Scientist: What kind of surface does this minibinder cover on its target, a MarR-family DNA-binding transcriptional regulator from Alphaproteobacteria?

Target sequence: MRPFGLTNGQLSLMMALNRSEPPAIGRLAPFLGMDPSTLTAAVKPLSRRGLLVVEPDPDDGRSRLLRITPEGVSLLREAAEAWREAHAELDSALPAGLPAELRDGLALLADLP

Starting binder: MSKRIIKILKHYAFNMMFEGWEIAAEYGDEEAEEKGQKLFKLGNKAKNRLEALEEKVEKEEQQ

The predicted pose of the binder on its target:
Amino acid sequence: MRPFGLTNGQLSLMMALNRSEPPAIGRLAPFLGMDPSTLTAAVKPLSRRGLLVVEPDPDDGRSRLLRITPEGVSLLREAAEAWREAHAELDSALPAGLPAELRDGLALLADLP
Amino acid sequence: MSKRIIKILKHYAFNMMFEGWEIAAEYGDEEAEEKGQKLFKLGNKAKNRLEALEEKVEKEEQQ
């Protein structure tokens, strides 16, 4: 669903920026499991839309920090609301007990070597 | 099988990511931020693995 003009990857990136300290791009790519060049390409349209800014790291001039803007946070809140409604519809459409089993299975999937 | 099942699983993985984000954003303290980021990371890793599986299934269907 793309009513906000964002891909799932762009949403994931923006969610990862909601931190007390803005992360460096070099740390964010492995956190997201993304190739660094793919991450850099995803950042550009978000920056052009004013949803995040790229700043030099004051402690390391070669490093760049990503900061989500107030506009970016507002868009994420709207997206979360829409997602919550879609998720509730899916939950109610599945057989009783299956949603809990799916969540357990995803935790196992994430822990596989 | 299973493009539909994979899509359902990806939906649940992405929901874990949103839940983690909301925990970190809603409570605003360091412990909530850490807990929310752990849940986000778990969902994101599952999502990435499901995307790889989805890609493999699509290649097999084309052959």

Colleague: A mostly helical one, drawn from both ends of the target chain, where leucines, alanines and aromatic rings lie among polar residues and loops. The binder lays two helices against it. All structures and outcomes here are computed, with no assay behind them. Each variant is compared with the parent, the best design so far, and every edit is to the binder.

Scientist: What comes of Phe14 to Met in the first helix, with Arg49 to Lys in the second?

Colleague: The predicted effect is neutral. Met14 keeps target Asn8 and Trp83 but lets go of Leu11 and Met15. Lys49, still long and positive, preserves the hydrogen bonds to the target backbone at Leu109, Ala110 and Leu112. The starting design remains the parent.

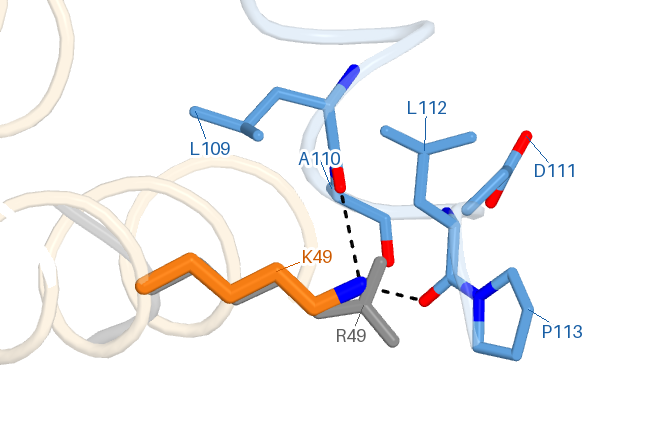
Arg49 to Lys near target Leu109, Ala110 and Leu112, with the old side chain gray, the new one orange and target residues blue. Only one of the repeated predictions is pictured each time, with dashes for its possible hydrogen bonds; the text goes by what most predictions agree on, which may be fewer bonds.

Scientist: And Glu22 to Lys with Leu50 to Ile?

Colleague: There is no predicted gain or loss. Lys22 replaces a salt bridge to target Arg84 with a nearby like charge, while Ile50 meets target Leu109 as leucine did. Binder Ile8 gains contact with target Leu90.

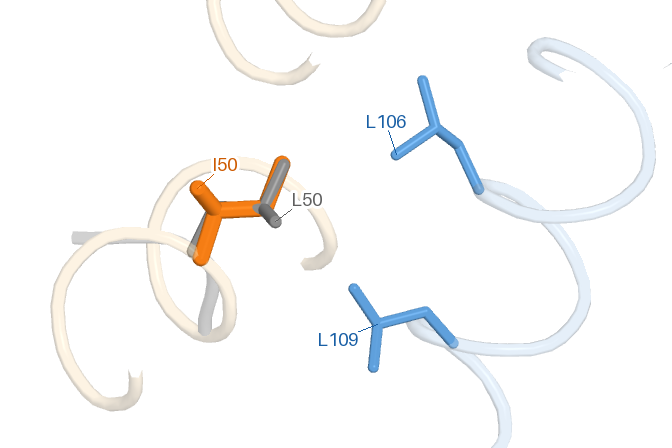
Leu50 to Ile beside target Leu106 and Leu109.

Scientist: How about Ile8 to Asn and Glu22 to Val?

Colleague: In silico, it ties with the parent. Asn8 gives up faint contact with target Leu90 and Leu102, and Val22 only grazes target Ala80 and Arg84. The Arg84 salt bridge again looks dispensable, though a new one between binder Glu26 and target Arg77 may compensate.

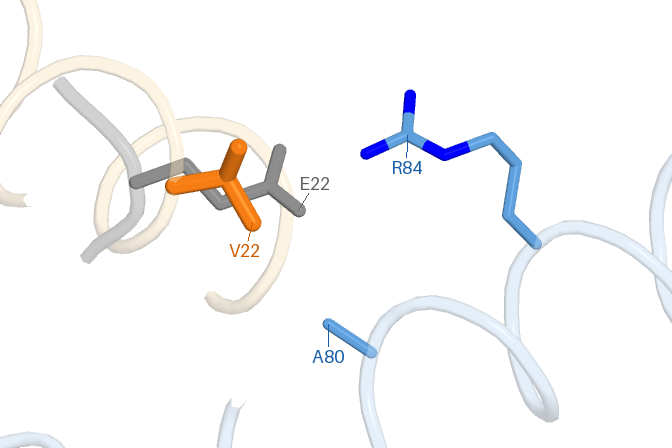
Glu22 to Val near target Ala80 and Arg84.

Scientist: What about Tyr12 to Leu with Phe14 to Arg?

Colleague: The prediction is essentially unchanged. Tyr12 lies among target His87, Leu90, Leu94, Pro99 and Leu102 and hydrogen-bonds to Asp91; leucine retains only Leu102. Arg14 keeps just target Trp83. The contacts don't explain why shedding so much is tolerated.

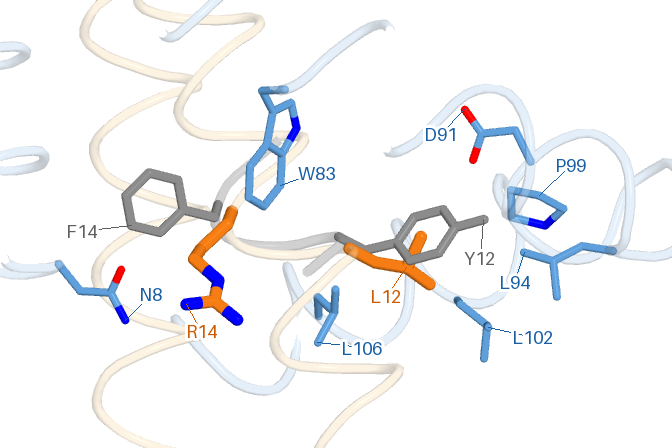
Tyr12 to Leu and Phe14 to Arg, with target Trp83, Asp91 and Leu102.

Scientist: Suppose Ala13 goes to Ser and Phe18 to Tyr.

Colleague: The predicted effect is negligible. Each edit adds a hydroxyl without changing partners: Ser13 brushes target Leu106, and Tyr18 rests against target Met15, Ala79, Ala80 and Trp83.

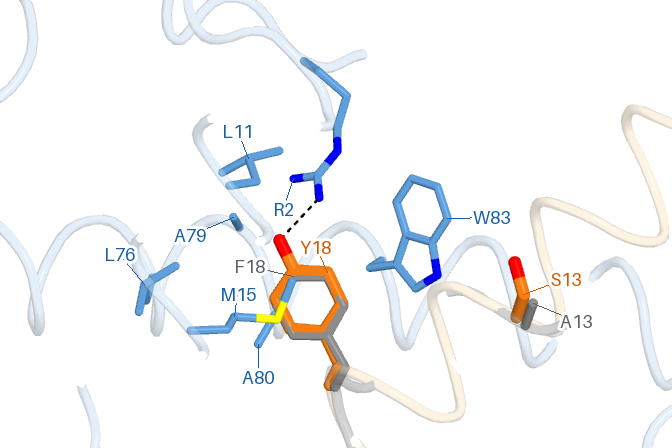
Phe18 to Tyr and Ala13 to Ser, with target Met15, Ala79, Ala80 and Trp83.

Scientist: And Asn15 to His with Arg49 to Thr?

Colleague: This variant matches the parent in silico. His15 trades a hydrogen bond to target His87 for contact with both His87 and Trp83. The short Thr49 loses arginine's bonds to the target backbone but still touches Leu109, so those bonds seem optional.

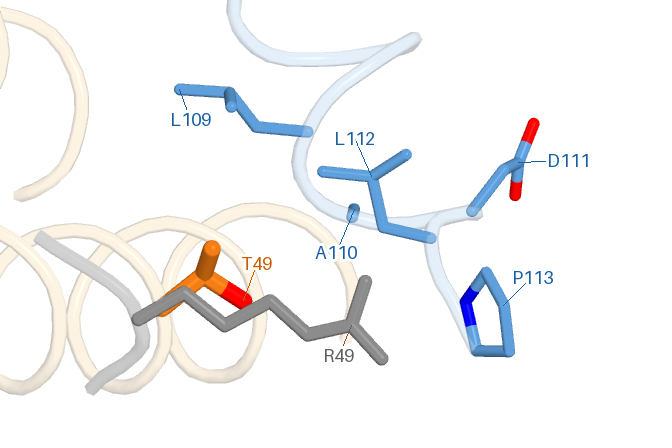
Arg49 to Thr near target Leu109, Ala110 and Leu112.

Scientist: What do Trp21 to Ser and Leu42 to Met do?

Colleague: They give a predicted gain. The bulky tryptophan spanned target Met15, Asn18, Leu76, Arg77 and Ala80; serine instead hydrogen-bonds to Asn18 and the Met15 backbone. On the second helix, flexible Met42 settles against target Ala107 and Ala110, which leucine only skimmed. Either edit could be responsible, and both enter the new parent.

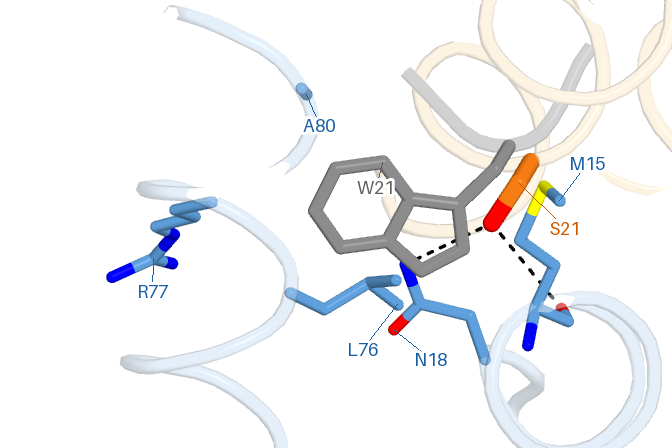
Trp21 to Ser among target Met15, Asn18, Leu76, Arg77 and Ala80.

Scientist: How does that parent take Phe18 to Met and Arg49 to Lys?

Colleague: With no predicted change. Met18 loses target Leu11 and Ala79 but still covers Met15, Ala80 and Trp83, suggesting that this greasy patch doesn't require a ring. Lys49 again bonds to the target backbone around Leu109.

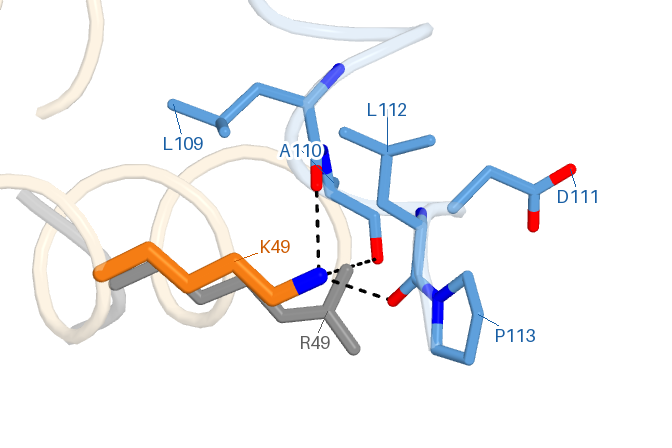
Arg49 to Lys beside target Leu109, Ala110 and Leu112.

Scientist: And Met16 to Trp with Lys41 to Met?

Colleague: The predicted effect is neutral. Trp16 extends from target Leu106 to Arg103 and Ala107, and Met41 leans on target Phe31 as lysine did. Binder Met42 and Ala46 lose contact with target Ala107 and Leu106 respectively, so the larger ring may merely displace its neighbours.

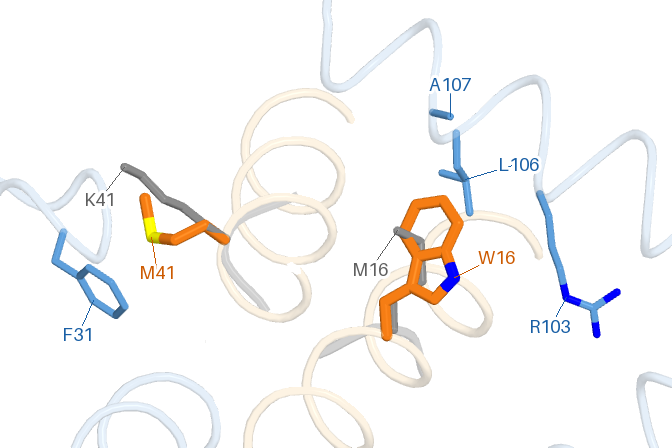
Met16 to Trp and Lys41 to Met, with target Phe31, Arg103, Leu106 and Ala107.

Scientist: What follows from Ser21 to Met and Gln37 to Leu?

Colleague: Neither a predicted gain nor a loss. Met21 swaps serine's hydrogen bonds for nonpolar contact with target Met15, Asn18 and Leu76. Leu37 sits against target Arg19 and Phe31, where glutamine just brushed Arg19. Added packing may offset the lost bonds, so serine isn't the only option.

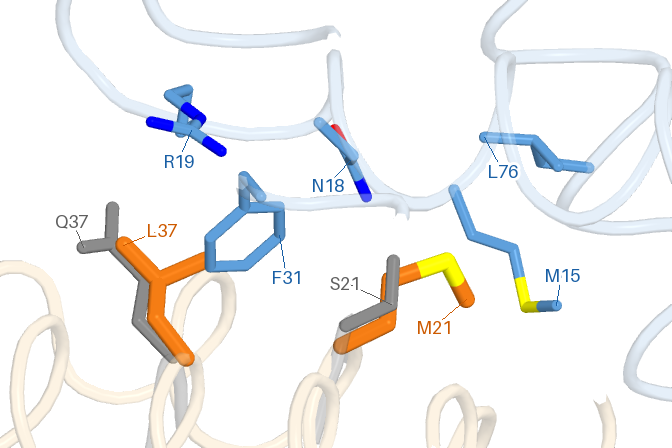
Ser21 to Met and Gln37 to Leu, with target Met15, Asn18, Arg19, Phe31 and Leu76.

Scientist: What about Phe18 to Pro and Glu19 to Phe?

Colleague: The predicted loss is large, and the parent stays. Phe18 covered the patch around target Trp83, and Glu19 formed a salt bridge with target Arg103. The variant can't be placed reliably, so its contacts are unknown. Proline lacks the backbone hydrogen a helix needs and probably distorts this one, but removing the charge could also matter.

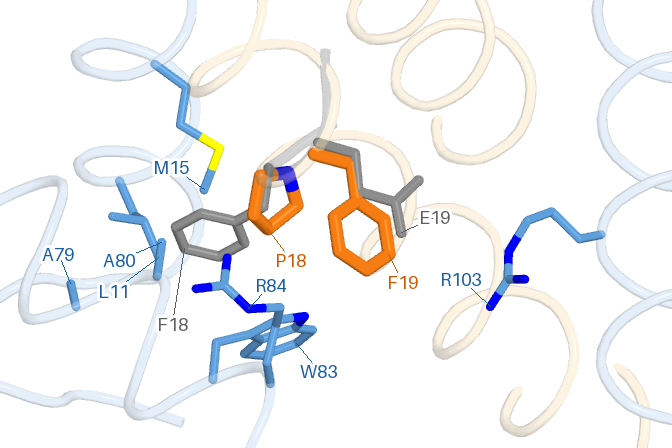
Phe18 to Pro and Glu19 to Phe, with target Met15, Trp83 and Arg103.

Scientist: And Met17 to Val with Lys45 to Ile?

Colleague: That underperforms in silico. The shorter Val17 keeps target Ser12 but no longer reaches Met15. Ile45 still touches target Ala110 but can't hydrogen-bond to its backbone. That bond also vanished in the first variant at no predicted cost, so I suspect the lost reach, or the poorer helix-forming tendency of these beta-branched residues.

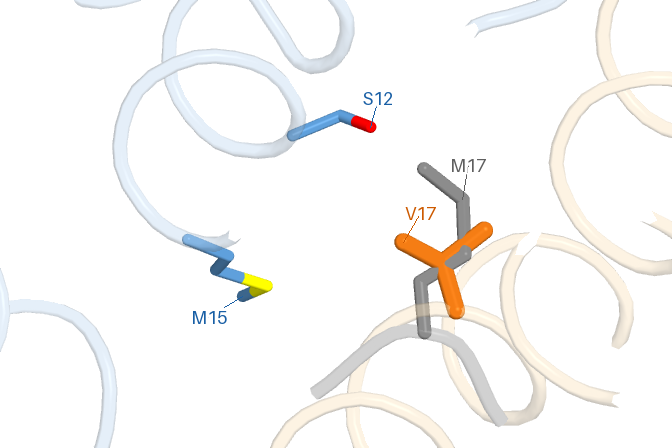
Met17 to Val beside target Ser12 and Met15.

Scientist: How do Ala25 to Lys and Asn44 to Gln fare?

Colleague: Their predicted effect is negative. Lys25 presses against target Asn18, which alanine hardly reached. The longer Gln44 still touches target Leu32 but loses the hydrogen bond to its backbone, and binder Asn48 loses its own. Asparagine's length may suit that spot, though crowding at Asn18 is another possibility.

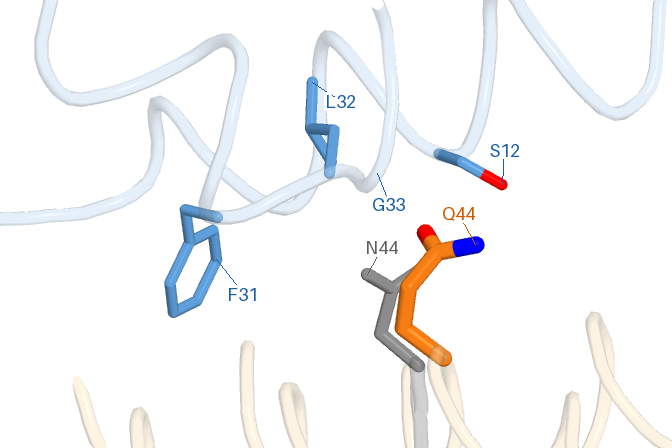
Asn44 to Gln near target Phe31, Leu32 and Gly33.

Scientist: What happens with Arg49 to Leu and Leu50 to Ala?

Colleague: A predicted loss. Both positions touched target Leu109, with Arg49 also bonding to the backbone there, and now neither holds the target steadily. The tolerated Lys49, Thr49 and Ile50 all kept contact with Leu109, so uncovering it is a plausible cause.

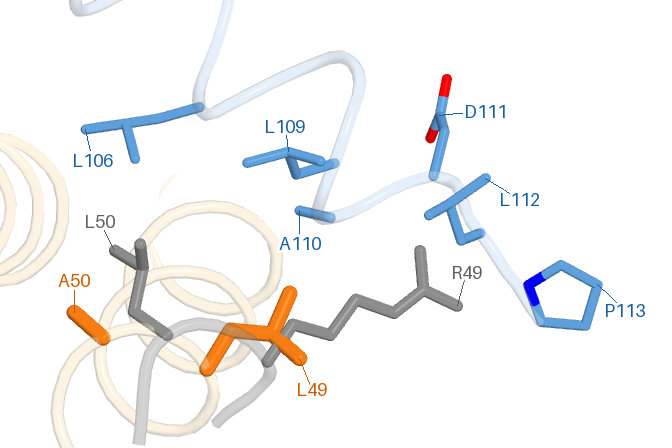
Arg49 to Leu and Leu50 to Ala, with target Leu106, Leu109 and Leu112.

Scientist: And Ala46 to Arg with Lys47 to Arg?

Colleague: The variant underperforms in silico. Arg46 keeps alanine's contact with target Leu106, bonds to its backbone and reaches Ala110. Arg47 hydrogen-bonds to target Ser12, which lysine only grazed. But binder Met16, Met42 and Lys45 all lose interactions around target Leu106 to Ala110, suggesting that added bulk disturbs the fit.

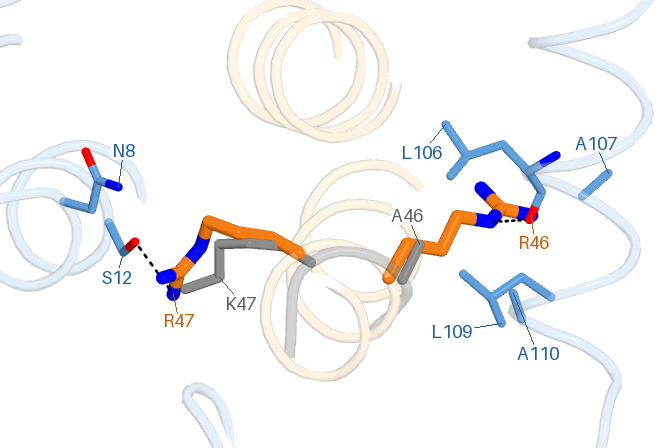
Ala46 to Arg and Lys47 to Arg, with target Ser12, Leu106 and Ala110.

Scientist: What about Leu9 to Ala and Phe18 to His?

Colleague: It is level with the parent in silico. Ala9 loses target Leu102 and only skims Leu106. His18, though more polar than phenylalanine, still covers target Met15, Ala80 and Trp83, as every tolerated replacement there does.

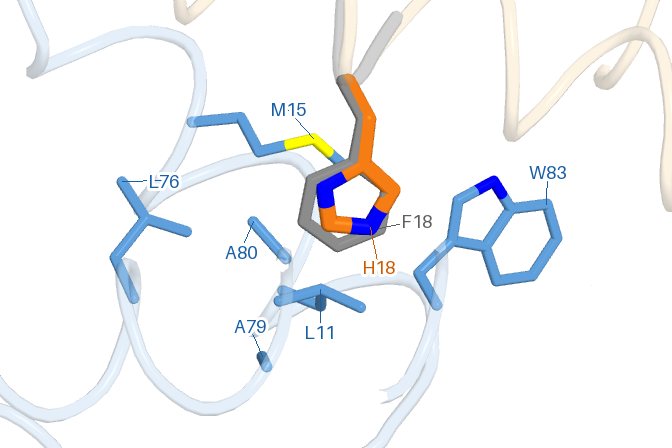
Phe18 to His among target Met15, Ala80 and Trp83.

Scientist: And Tyr12 to Phe with Gly43 to Ala?

Colleague: The predicted effect is positive, and this becomes the parent. Phe12 gives up the hydrogen bond to target Asp91 but stays among His87, Leu90, Leu94, Pro99 and Leu102, a largely nonpolar pocket that may suit a plain ring. Position 43 has no steady target contact either way, but alanine could stiffen the second helix. The credit can't be divided.

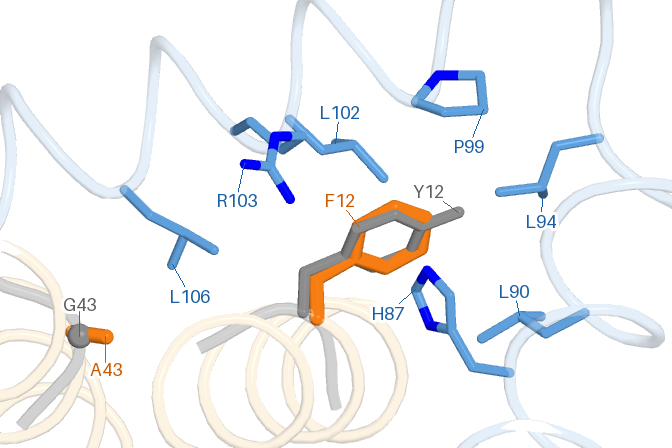
Tyr12 to Phe among target His87, Leu90, Leu94, Pro99 and Leu102.

Scientist: What do Phe12 to Leu and Gln37 to Glu bring?

Colleague: A predicted loss. Leu12 leaves target Leu90, Leu94 and Pro99 and picks up Arg103 and Leu106. Glu37 turns a glancing contact with target Arg19 into a salt bridge, but binder Glu33 loses its backbone bond to target Ser20. Since Leu12 was tolerated in another setting, the missing ring may not be the whole explanation.

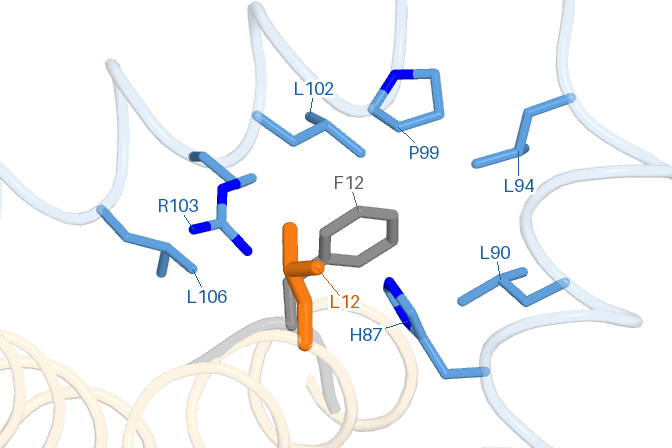
Phe12 to Leu near target His87, Leu90, Leu102 and Leu106.

Scientist: And Ala25 to Gly with Lys47 to Phe?

Colleague: This outperforms the parent in silico, and both edits are kept. Gly25 eases away from target Asn18, and binder Ser21 gains a backbone hydrogen bond to that residue. Phe47 just brushes target Asn8, where lysine brushed Ser12. Extra room at Asn18 would fit the earlier predicted loss with Lys25, but neither variant isolates that position.

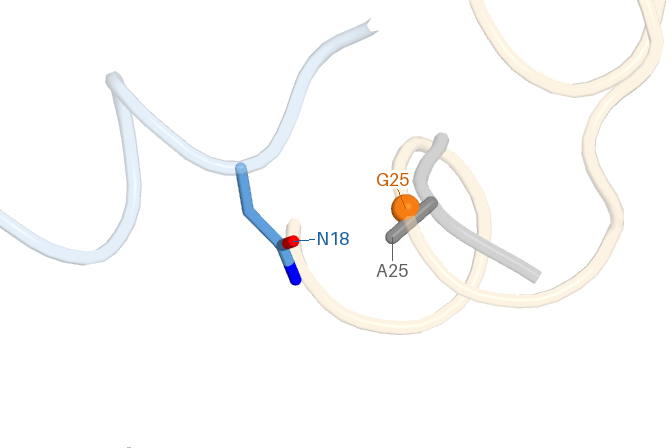
Ala25 to Gly beside target Asn18.

Scientist: Which design is best overall?

Colleague: That one, carrying Phe12, Ser21, Gly25, Met42, Ala43 and Phe47. It far outperforms the starting design in silico, and its modelled interface is confident.

Final binder: MSKRIIKILKHFAFNMMFEGSEIAGEYGDEEAEEKGQKLFKMANKAFNRLEALEEKVEKEEQQ

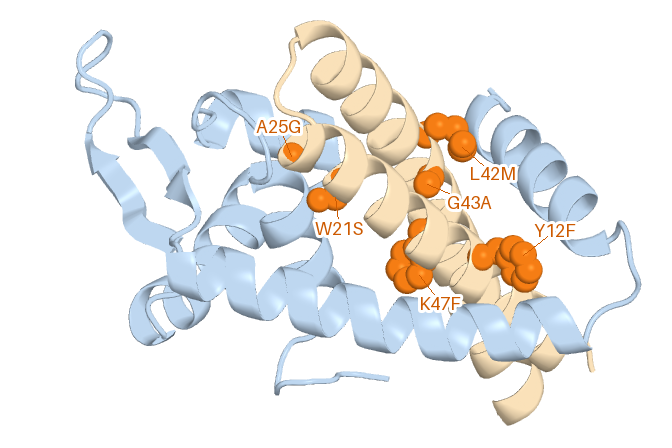
The whole final complex, with the target pale blue, the binder pale orange and side chains that differ from the start as orange spheres.

Scientist: So what does this target want from a binder?

Colleague: On the first helix, the predictions favor phenylalanine at 12 in the pocket around target Leu94, a long nonpolar chain at 17 reaching target Met15, and a ring or methionine at 18 against target Trp83. Near target Asn18, they favor small residues at 21 and 25, though methionine also fits at 21.

On the second helix, they favor methionine at 42 against target Ala107 and Ala110, alanine at 43 and 46, asparagine at 44 bonding to the target Leu32 backbone, and side chains at 49 and 50 that cover target Leu109. Phe47 accompanies a predicted gain despite little contact. Binder Phe40 spans target Met15, Phe31 and Leu32, but no variant tests it.

Because the edits come in pairs, the cautions are inferences. The predictions argue against proline in the first helix, beta-branched residues at 17 and 45, bulk at 25 or 46, and leaving target Leu109 bare. They also discourage adding a salt bridge or hydrogen bond at the expense of neighbouring contacts.